Q: The target is the molecular chaperone DnaK from Bacillaceae, possibly a single domain of it: MRSNEIFYIKQELELIKNELLHRLFSEPISSTDIEQHHSIFEETNKHHILVEDMQNDLYDIEIALQKIDHGLFGYCEVTGQAIPIEKLKVLPTGRTLEDFSFVRNHY

The starting antibody Fv is: VH: EVQLVQSGAEVKKPGSSVKVSCKASGGIDRFEVFSWVRQAPGQGLEWMGVILPMVSYTDYAQKFQGRVTITADESTSTAYMELSSLRSEDTAVYYCARVKVDNGDEVFAYWGQGTLVTVSS VL: NFMLTQPHSVSESPGKTVTISCTRSSGSIRSYAVQWYQQRPGSAPTTVIYRNDKRFSGVPDRFSGSIDSSSNSASLTISGLKTEDEADYYCQSKDDSTGENVFGGGTKLTVL

Structure prediction before any mutation:
Amino acid sequence: MRSNEIFYIKQELELIKNELLHRLFSEPISSTDIEQHHSIFEETNKHHILVEDMQNDLYDIEIALQKIDHGLFGYCEVTGQAIPIEKLKVLPTGRTLEDFSFVRNHY
Amino acid sequence: EVQLVQSGAEVKKPGSSVKVSCKASGGIDRFEVFSWVRQAPGQGLEWMGVILPMVSYTDYAQKFQGRVTITADESTSTAYMELSSLRSEDTAVYYCARVKVDNGDEVFAYWGQGTLVTVSS
Amino acid sequence: NFMLTQPHSVSESPGKTVTISCTRSSGSIRSYAVQWYQQRPGSAPTTVIYRNDKRFSGVPDRFSGSIDSSSNSASLTISGLKTEDEADYYCQSKDDSTGENVFGGGTKLTVL
């Protein structure tokens, strides 16, 4: 795995991490959402799914960043096979070769 | 049901540091968010900072930046607040809270019993 | 400096209705949700209202919250006032410039 490409992937992941943290902690709540009276503790299915998706994405990014820091990034967790860098550029949080089954090699 | 149990009262000298603990029980998950709020005698509530341990995210009120450090131990579901260079105006009850976060909305849903820190010369 | 301004104290008789205001100094009351906390003497705060108007679990129906865009403020309304409602009440929201959590100065409710 080329170290300069891993460095740029790490920078992208850190930017996405910071954006997700901003959405969770800092983004103003739209007046429509407040007026719909959504309960954080009794969320509608739609709103709950959105928050859960952001939380899951944040977790996946943290795992990918930890792998980069420990020299483990770029390998399938099931098979141990190297994942092509061009696929990792598209989906840097992918953990198994199966996660890339829909990722195509076209630019 | 979430319960937050804080460490006992402390008496400190000016210039020293204090570290208060906050142990959470019931409802432990990887998105636990803790916050610290203090209240000086006869005064209102003052936010100090927040931690999301899962991603090592912290944010501190500007007033405390450089003096406060908030940490956590996920294995014990315990948050910590350390305040350094203590002054007499740091005498307060220090509360931890379990926070529910949603799109910039921070709800201090559950509060610890508070820890009195007295700074006296 | 961003502030949430509350009256220092309010008083009212049992059975009556009281309203406690919380006014933002900057940014829109509609953009940052307002929470309300009750603190009885010698106790930790407890959540009464979150997200402007939602009652926390176990909070009686006589507690309600609202916002008013024209005055840029939130209100906590307690109807059918009881002596057990005597406490300090704090609003909380975010500073629109720093993103910090800010509490109002607090309102002492006395039930005569």
């Amino acid at each position: 795995m080329r170290s300069n490409e891993i460095f740029y992937i790490k920078q992208e992941l850190e930017l996405i991490k910071n954006e997700l943290l901003h959405r969770l902690f800092s983004e103003p709540i739209s007046s429509t959402d407040i007026e719909q009276h959504h309960s954080i503790f009794e969320e509608t299915n739609k709103h709950h799914i959105l928050v859960e998706d952001m939380q899951n994405d944040l977790y996946d990014i943290e795992i990918a960043l930890q792998k980069i820091d420990h020299g483990l990034f770029g390998y399938c967790e099931v098979t141990g096979q190297a994942i092509p860098i061009e696929k990792l550029k598209v989906l840097p949080t992918g953990r198994t070769l199966e996660d890339f089954s829909f990722v195509r090699n076209h630019y | 049901e979430v319960q937050l149990v804080q460490s006992g009262a402390e008496v400190k000298k000016p210039g020293s540091s204090v570290k208060v603990s906050c142990k959470a029980s019931g409802g432990i998950d990887r998105f636990e968010v803790f916050s610290w709020v203090r209240q000086a005698p006869g005064q209102g509530l003052e936010w100090m900072g927040v931690i999301l341990p899962m991603v090592s995210y912290t944010d501190y009120a500007q007033k405390f930046q450089g003096r406060v450090t908030i940490t956590a131990d996920e294995s014990t579901s315990t948050a910590y607040m350390e305040l350094s260079s203590l002054r007499s105006e740091d005498t307060a009850v220090y509360y931890c809270a379990r926070v529910k976060v949603d799109n910039g909305d921070e709800v201090f849903a559950y509060w610890g019993q508070g820890t009195l820190v007295t700074v006296s010369s | 400096n961003f502030m949430l301004t509350q009256p220092h104290s309010v008083s009212e008789s049992p059975g009556k209705t009281v309203t406690i205001s919380c006014t933002r100094s900057s940014g829109s009351i509609r953009s940052y949700a307002v929470q309300w906390y009750q603190q009885r003497p010698g106790s930790a705060p407890t959540t009464v209202i979150y997200r402007n108007d939602k009652r926390f679990s176990g909070v009686p129906d006589r507690f309600s919250g609202s916002i008013d865009s024209s005055s840029n403020s939130a209100s906590l309304t307690i109807s059918g006032l009881k002596t057990e409602d005597e406490a300090d009440y704090y609003c909380q929201s975010k500073d629109d410039s720093t993103g910090e959590n800010v509490f109002g100065g607090g309102t002492k409710l006395t039930v005569l």

A: None of these binders has been made or tested, so all structures and effects on binding are predictions.

Q: Numbering each chain sequentially, what does light p.Ser31Phe do?

A: Light Ser31 shares a backbone hydrogen bond with target Ile29. The swap is predicted to impair binding, so the starting design remains the parent. No reliable pose emerges, though a bulky ring may crowd the backbone pairing.

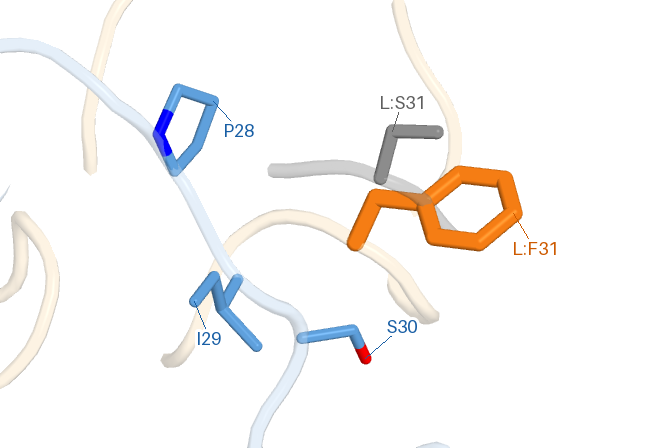
Light p.Ser31Phe, with the old side chain gray, the new one orange, and target Pro28, Ile29 and Ser30 blue. Only one of the repeated predictions is pictured each time, with dashes for its possible hydrogen bonds; the discussion ignores those that don't recur across predictions.

Q: And next door, light p.Tyr32Asp?

A: Light Tyr32 rests against target Pro28. Aspartate here is predicted to impair binding and is dropped. Its placement is uncertain, but a small charged group is probably a poor substitute for a ring against proline.

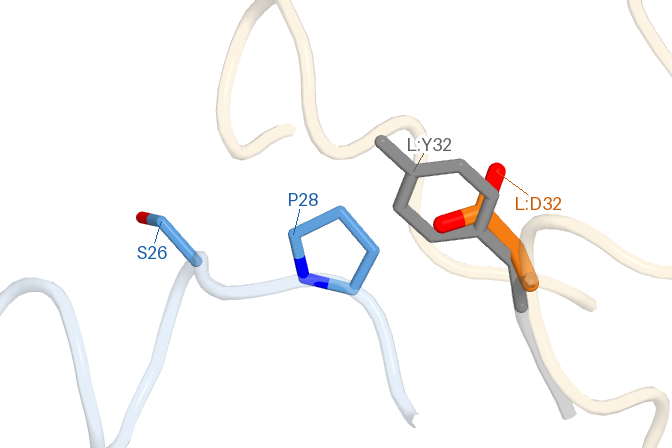
Light p.Tyr32Asp, laid onto the parent's pose, near target Ser26 and Pro28.

Q: What about heavy p.Lys100Leu with light p.Arg30Tyr?

A: Heavy Lys100 has no lasting target contact, while light Arg30 forms a salt bridge with target Glu35. Together the swaps are predicted to impair binding, and the parent stays. Losing the charge pair could be responsible, but the pose is unreliable and neither swap is isolated.

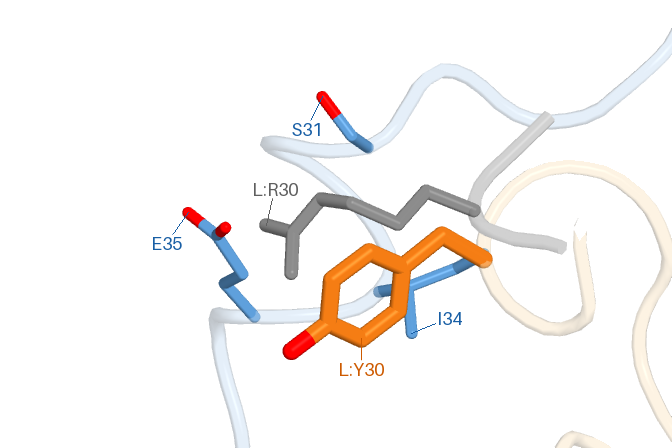
Light p.Arg30Tyr beside target Ser31, Ile34 and Glu35.

Q: How does heavy p.Asp105Ser fare?

A: Heavy Asp105 lies against target Ile29. This variant is predicted to improve binding and becomes the parent. Serine makes no persistent contact, heavy Asp102 lets go of target His47, and heavy Gly104 loses its backbone hydrogen bond with target Leu24. Those losses don't explain the gain; removing a charge from beside a hydrophobic residue might.

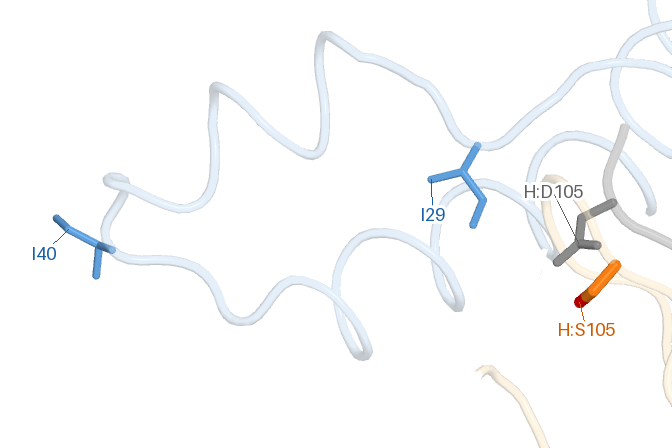
Heavy p.Asp105Ser with target Ile29 and Ile40.

Q: What comes of pairing heavy p.Gly104Tyr and light p.Tyr32Phe?

A: Heavy Gly104 now bonds backbone to backbone with target Glu27, and light Tyr32 still meets target Pro28. The pair is predicted to impair binding and is set aside. Heavy Tyr104 trades the hydrogen bond for packing against target Ile29 and His47, while light Phe32 keeps the proline contact. Either glycine's flexibility or the lost hydroxyl may matter.

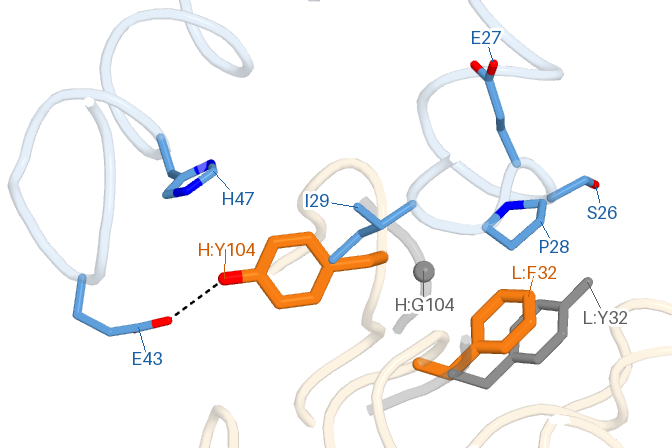
Heavy p.Gly104Tyr and light p.Tyr32Phe among target Glu27, Pro28, Ile29 and His47.

Q: And heavy p.Arg30Trp, in the first heavy loop?

A: Heavy Arg30 leans on target Tyr59. Tryptophan is predicted to impair binding, so arginine stays. The new ring reaches target Gln55 and Asn56 as well as Tyr59, so the contacts offer no clear explanation: touching more need not mean fitting better.

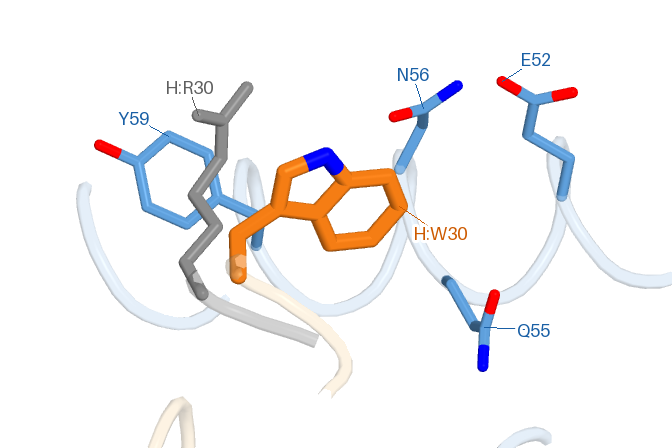
Heavy p.Arg30Trp near target Gln55, Asn56 and Tyr59.

Q: What happens with heavy p.Val101Trp?

A: Heavy Val101, in the third heavy loop, nestles against target Leu24 and Phe25. The swap is predicted to impair binding severely and is discarded. The variant has no dependable pose, plausibly because tryptophan overfills a space suited to valine.

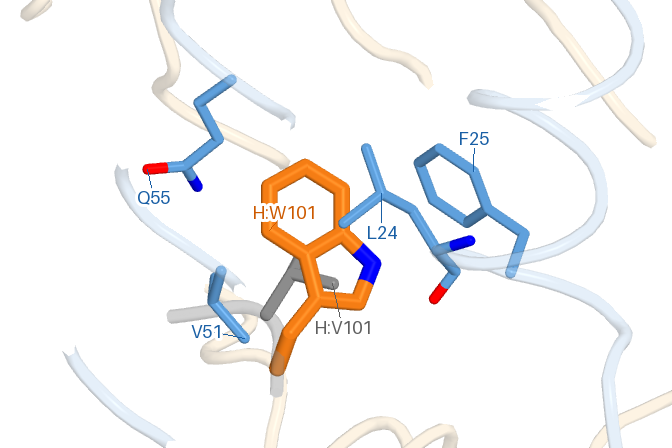
Heavy p.Val101Trp with target Leu24, Phe25, Val51 and Gln55.

Q: And its neighbor, with heavy p.Asp102Thr?

A: In this parent, heavy Asp102 only grazes target Leu24 and Val51. Predicted binding is essentially unchanged, and the parent is kept. Threonine brushes the same residues, suggesting that the position contributes little in this setting.

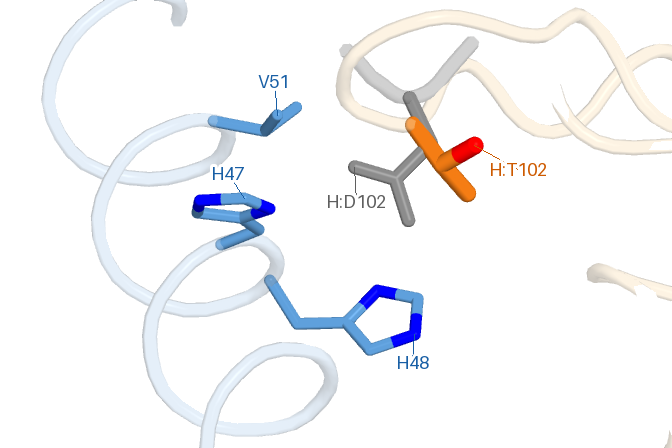
Heavy p.Asp102Thr near target His47, His48 and Val51.

Q: What about heavy p.Ser105Asp together with heavy p.Glu106Gly?

A: Heavy Ser105 has no stable partner, whereas heavy Glu106 presses on target Phe25. The combination is predicted to impair binding and goes no further. No trustworthy pose results. It restores the less favored aspartate and removes a packing side chain, so either swap could contribute.

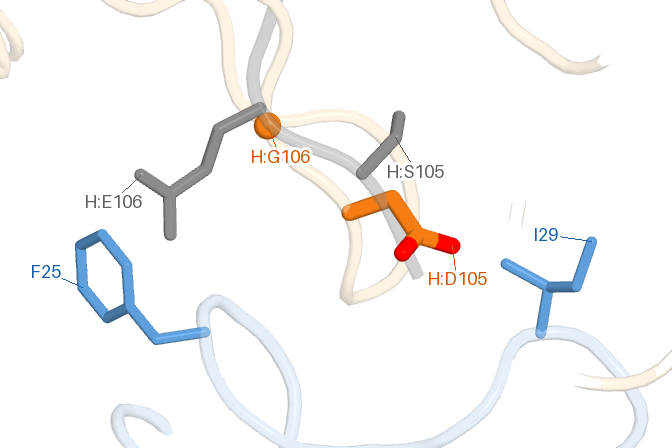
Heavy p.Ser105Asp and p.Glu106Gly with target Phe25 and Ile29.

Q: How does light p.Ala33Leu compare?

A: Light Ala33 just reaches target Ile29. The swap is predicted to leave binding about the same and is not adopted. Leucine packs against that isoleucine, and light Tyr32 gains a hydrogen bond to the backbone of target Ser26, yet these additions bring no evident benefit.

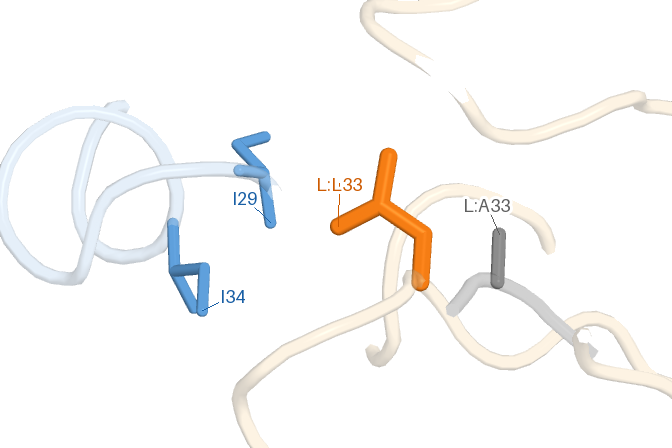
Light p.Ala33Leu beside target Ile29 and Ile34.

Q: What do heavy p.Tyr57Leu and heavy p.Glu106Leu do together?

A: Both original residues contact target Phe25, and heavy Tyr57 also covers target Leu21. This variant is predicted to impair binding greatly, so the parent stands. Its pose is unresolved. Leucines may lack the shape to enclose the phenylalanine, but the effect can't be assigned to either swap.

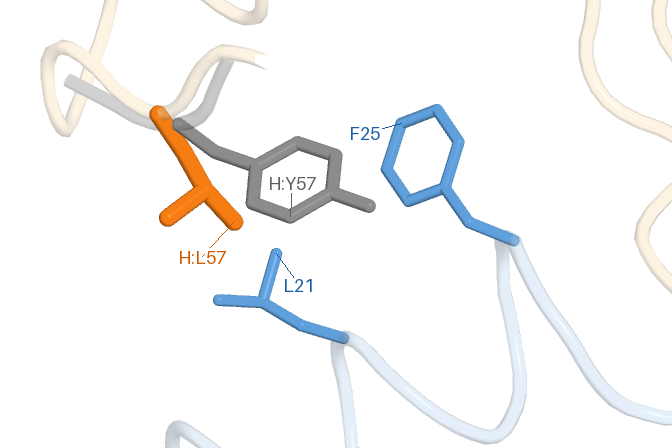
Heavy p.Tyr57Leu, laid onto the parent's pose, with target Leu21 and Phe25.

Q: And heavy p.Val55Ala, in the second heavy loop?

A: Heavy Val55 sits against target Lys17, Leu21 and Glu62. Alanine is predicted to improve binding and is carried forward. Its backbone hydrogen bonds to target Lys17, recovering a bond seen in the starting design, and heavy Phe31 gains contact with target Leu24. The smaller side chain may let the loop settle better against the helices.

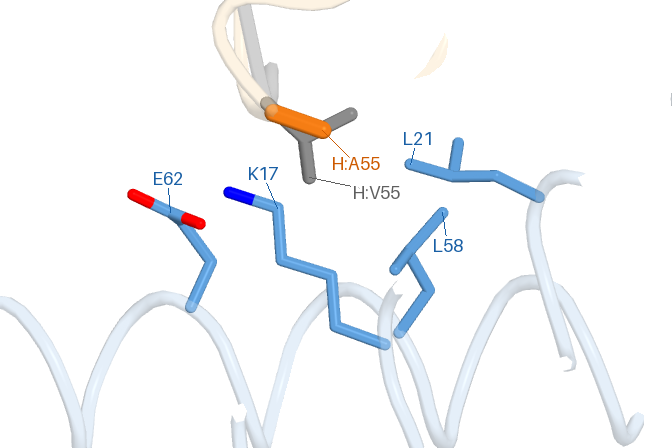
Heavy p.Val55Ala among target Lys17, Leu21, Leu58 and Glu62.

Q: What about heavy p.Asn103Ser with light p.Gly99Ala?

A: Heavy Asn103 skims target Arg23, Glu27 through Ser30, and Val51; light Gly99 has no regular contact. The pair is predicted to improve binding, making this variant the parent.

Heavy Ser103 still touches only lightly, but light Ala99 packs against target Ser26. Light Tyr32 hydrogen bonds to that serine's backbone and meets target Glu27, while heavy Asp102 regains its hydrogen bond to target His47. The loops seem better seated, though neither swap can take sole credit.

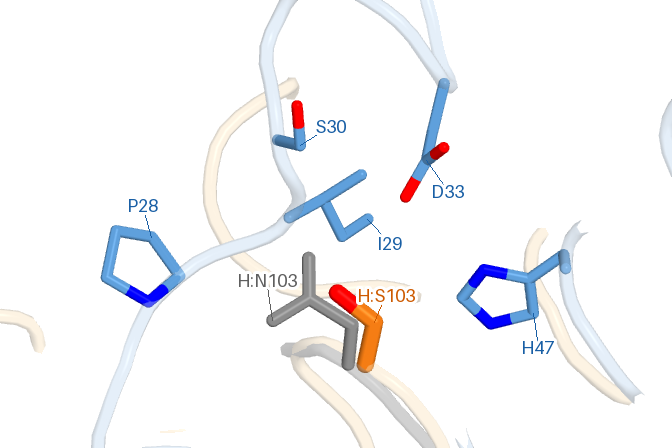
Heavy p.Asn103Ser, with the earlier binder laid onto the new pose, near target Pro28, Ile29, Ser30, Asp33 and His47.

Q: What does heavy p.Asp102Val do in this parent?

A: Heavy Asp102 now packs against target His47 as well as hydrogen bonding to it. Valine is predicted to impair binding and is not kept. It merely brushes target Leu24, and its nonpolar side chain cannot supply the hydrogen bond, which probably explains the decline.

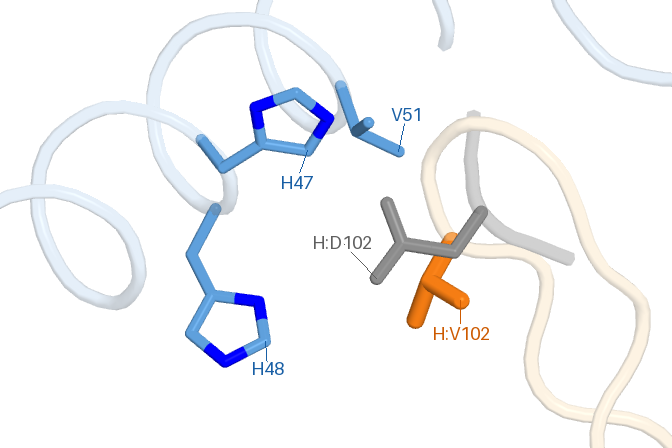
Heavy p.Asp102Val with target His47, His48 and Val51.

Q: And heavy p.Asp102Ser?

A: This replaces the same partner of target His47. It too is predicted to impair binding, so aspartate remains. Serine grazes target Leu24 and Val51, and heavy Phe31 exchanges target Leu24 for Asn56. Aspartate seems to matter when it engages the histidine, which would explain why threonine is tolerated in a parent lacking that bond.

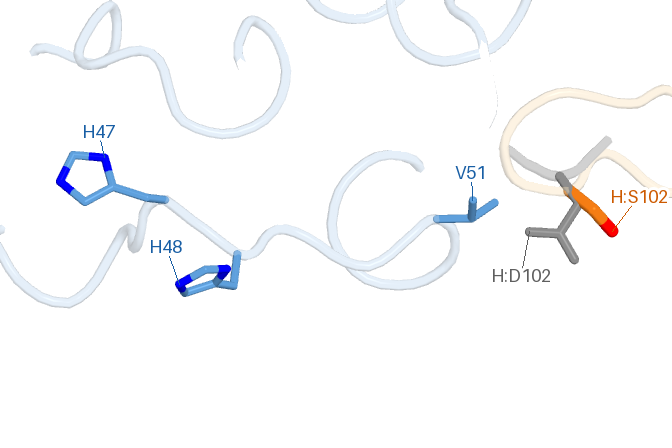
Heavy p.Asp102Ser beside target His47, His48 and Val51.

Q: How does light p.Tyr32Met turn out?

A: Light Tyr32 bonds to the backbone of target Ser26 and lies along target Glu27 and Pro28. Methionine is predicted to impair binding sharply and is rejected. It keeps the packing but loses the hydrogen bond; light Ala99 also leaves target Ser26, and heavy Phe31 leaves target Leu24. Tyrosine's combination of ring and hydroxyl probably matters, consistent with the aspartate and phenylalanine variants.

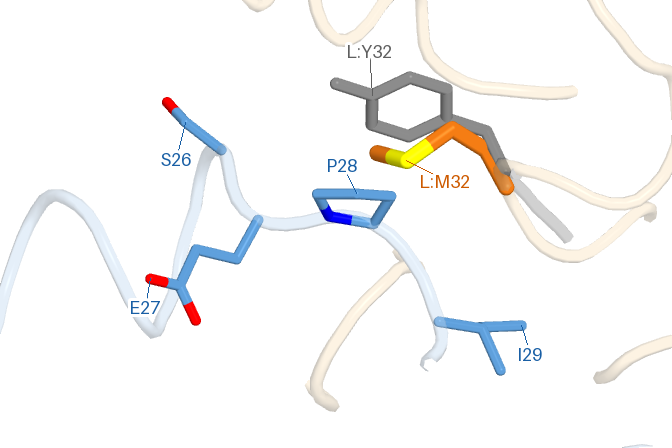
Light p.Tyr32Met along target Ser26, Glu27, Pro28 and Ile29.

Q: What about heavy p.Arg30Val?

A: Here heavy Arg30 hydrogen bonds to target Asn56 and rests on target Tyr59. Binding is predicted to hold roughly steady, and the parent stays. Valine keeps only the tyrosine contact, so the hydrogen bond looks dispensable, and tryptophan's trouble may lie in its bulk.

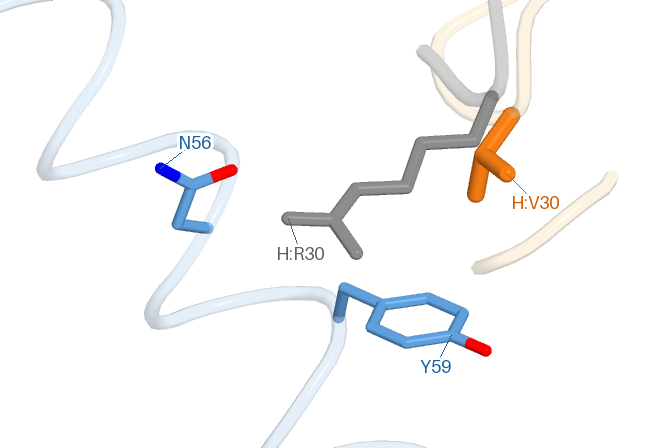
Heavy p.Arg30Val with target Asn56 and Tyr59.

Q: Which design is best overall?

A: The one carrying heavy p.Val55Ala, p.Asn103Ser and p.Asp105Ser with light p.Gly99Ala. That set is predicted to improve binding greatly over the start, and the modelled interface is confident. Its sequence is: VH: EVQLVQSGAEVKKPGSSVKVSCKASGGIDRFEVFSWVRQAPGQGLEWMGVILPMASYTDYAQKFQGRVTITADESTSTAYMELSSLRSEDTAVYYCARVKVDSGSEVFAYWGQGTLVTVSS VL: NFMLTQPHSVSESPGKTVTISCTRSSGSIRSYAVQWYQQRPGSAPTTVIYRNDKRFSGVPDRFSGSIDSSSNSASLTISGLKTEDEADYYCQSKDDSTAENVFGGGTKLTVL

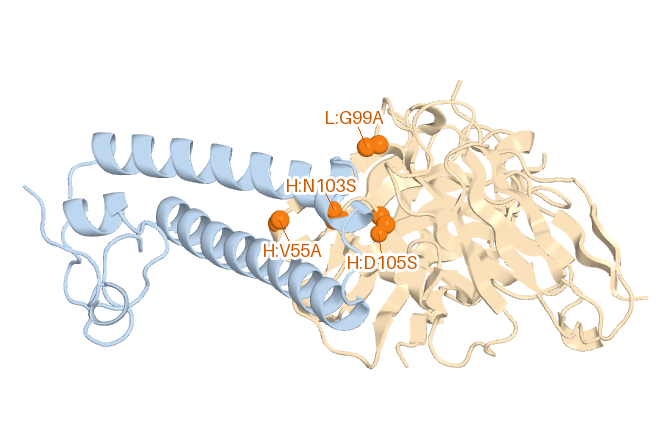
The whole final complex, with the target pale blue, the binder pale orange, and side chains that differ from the start as orange spheres.

Q: What does this target want from a binder?

A: The predictions favor a snug, largely hydrophobic fit around target Leu21, Leu24 and Phe25. Heavy Phe31, Val33, Leu52, Tyr57, Val101 and Glu106 supply it, with heavy Met54 covering nearby target Leu58 and Tyr59. Heavy position 101 appears to need a compact side chain.

Around that core, they favor hydrogen bonds to the target backbone from light Ser31, Tyr32 and Lys94, and an aspartate at heavy 102 facing target His47. Small residues suit the edges: alanine at heavy 55, serine at heavy 105 and, as a pair, heavy Ser103 and light Ala99. Heavy position 30 accepts arginine or valine.

They disfavor large rings at heavy 30, heavy 101 or light 31, replacing light Tyr32, and changing heavy Tyr57 and Glu106 together to leucine. Here, trimming a side chain at the edge can do more for predicted binding than adding bulk.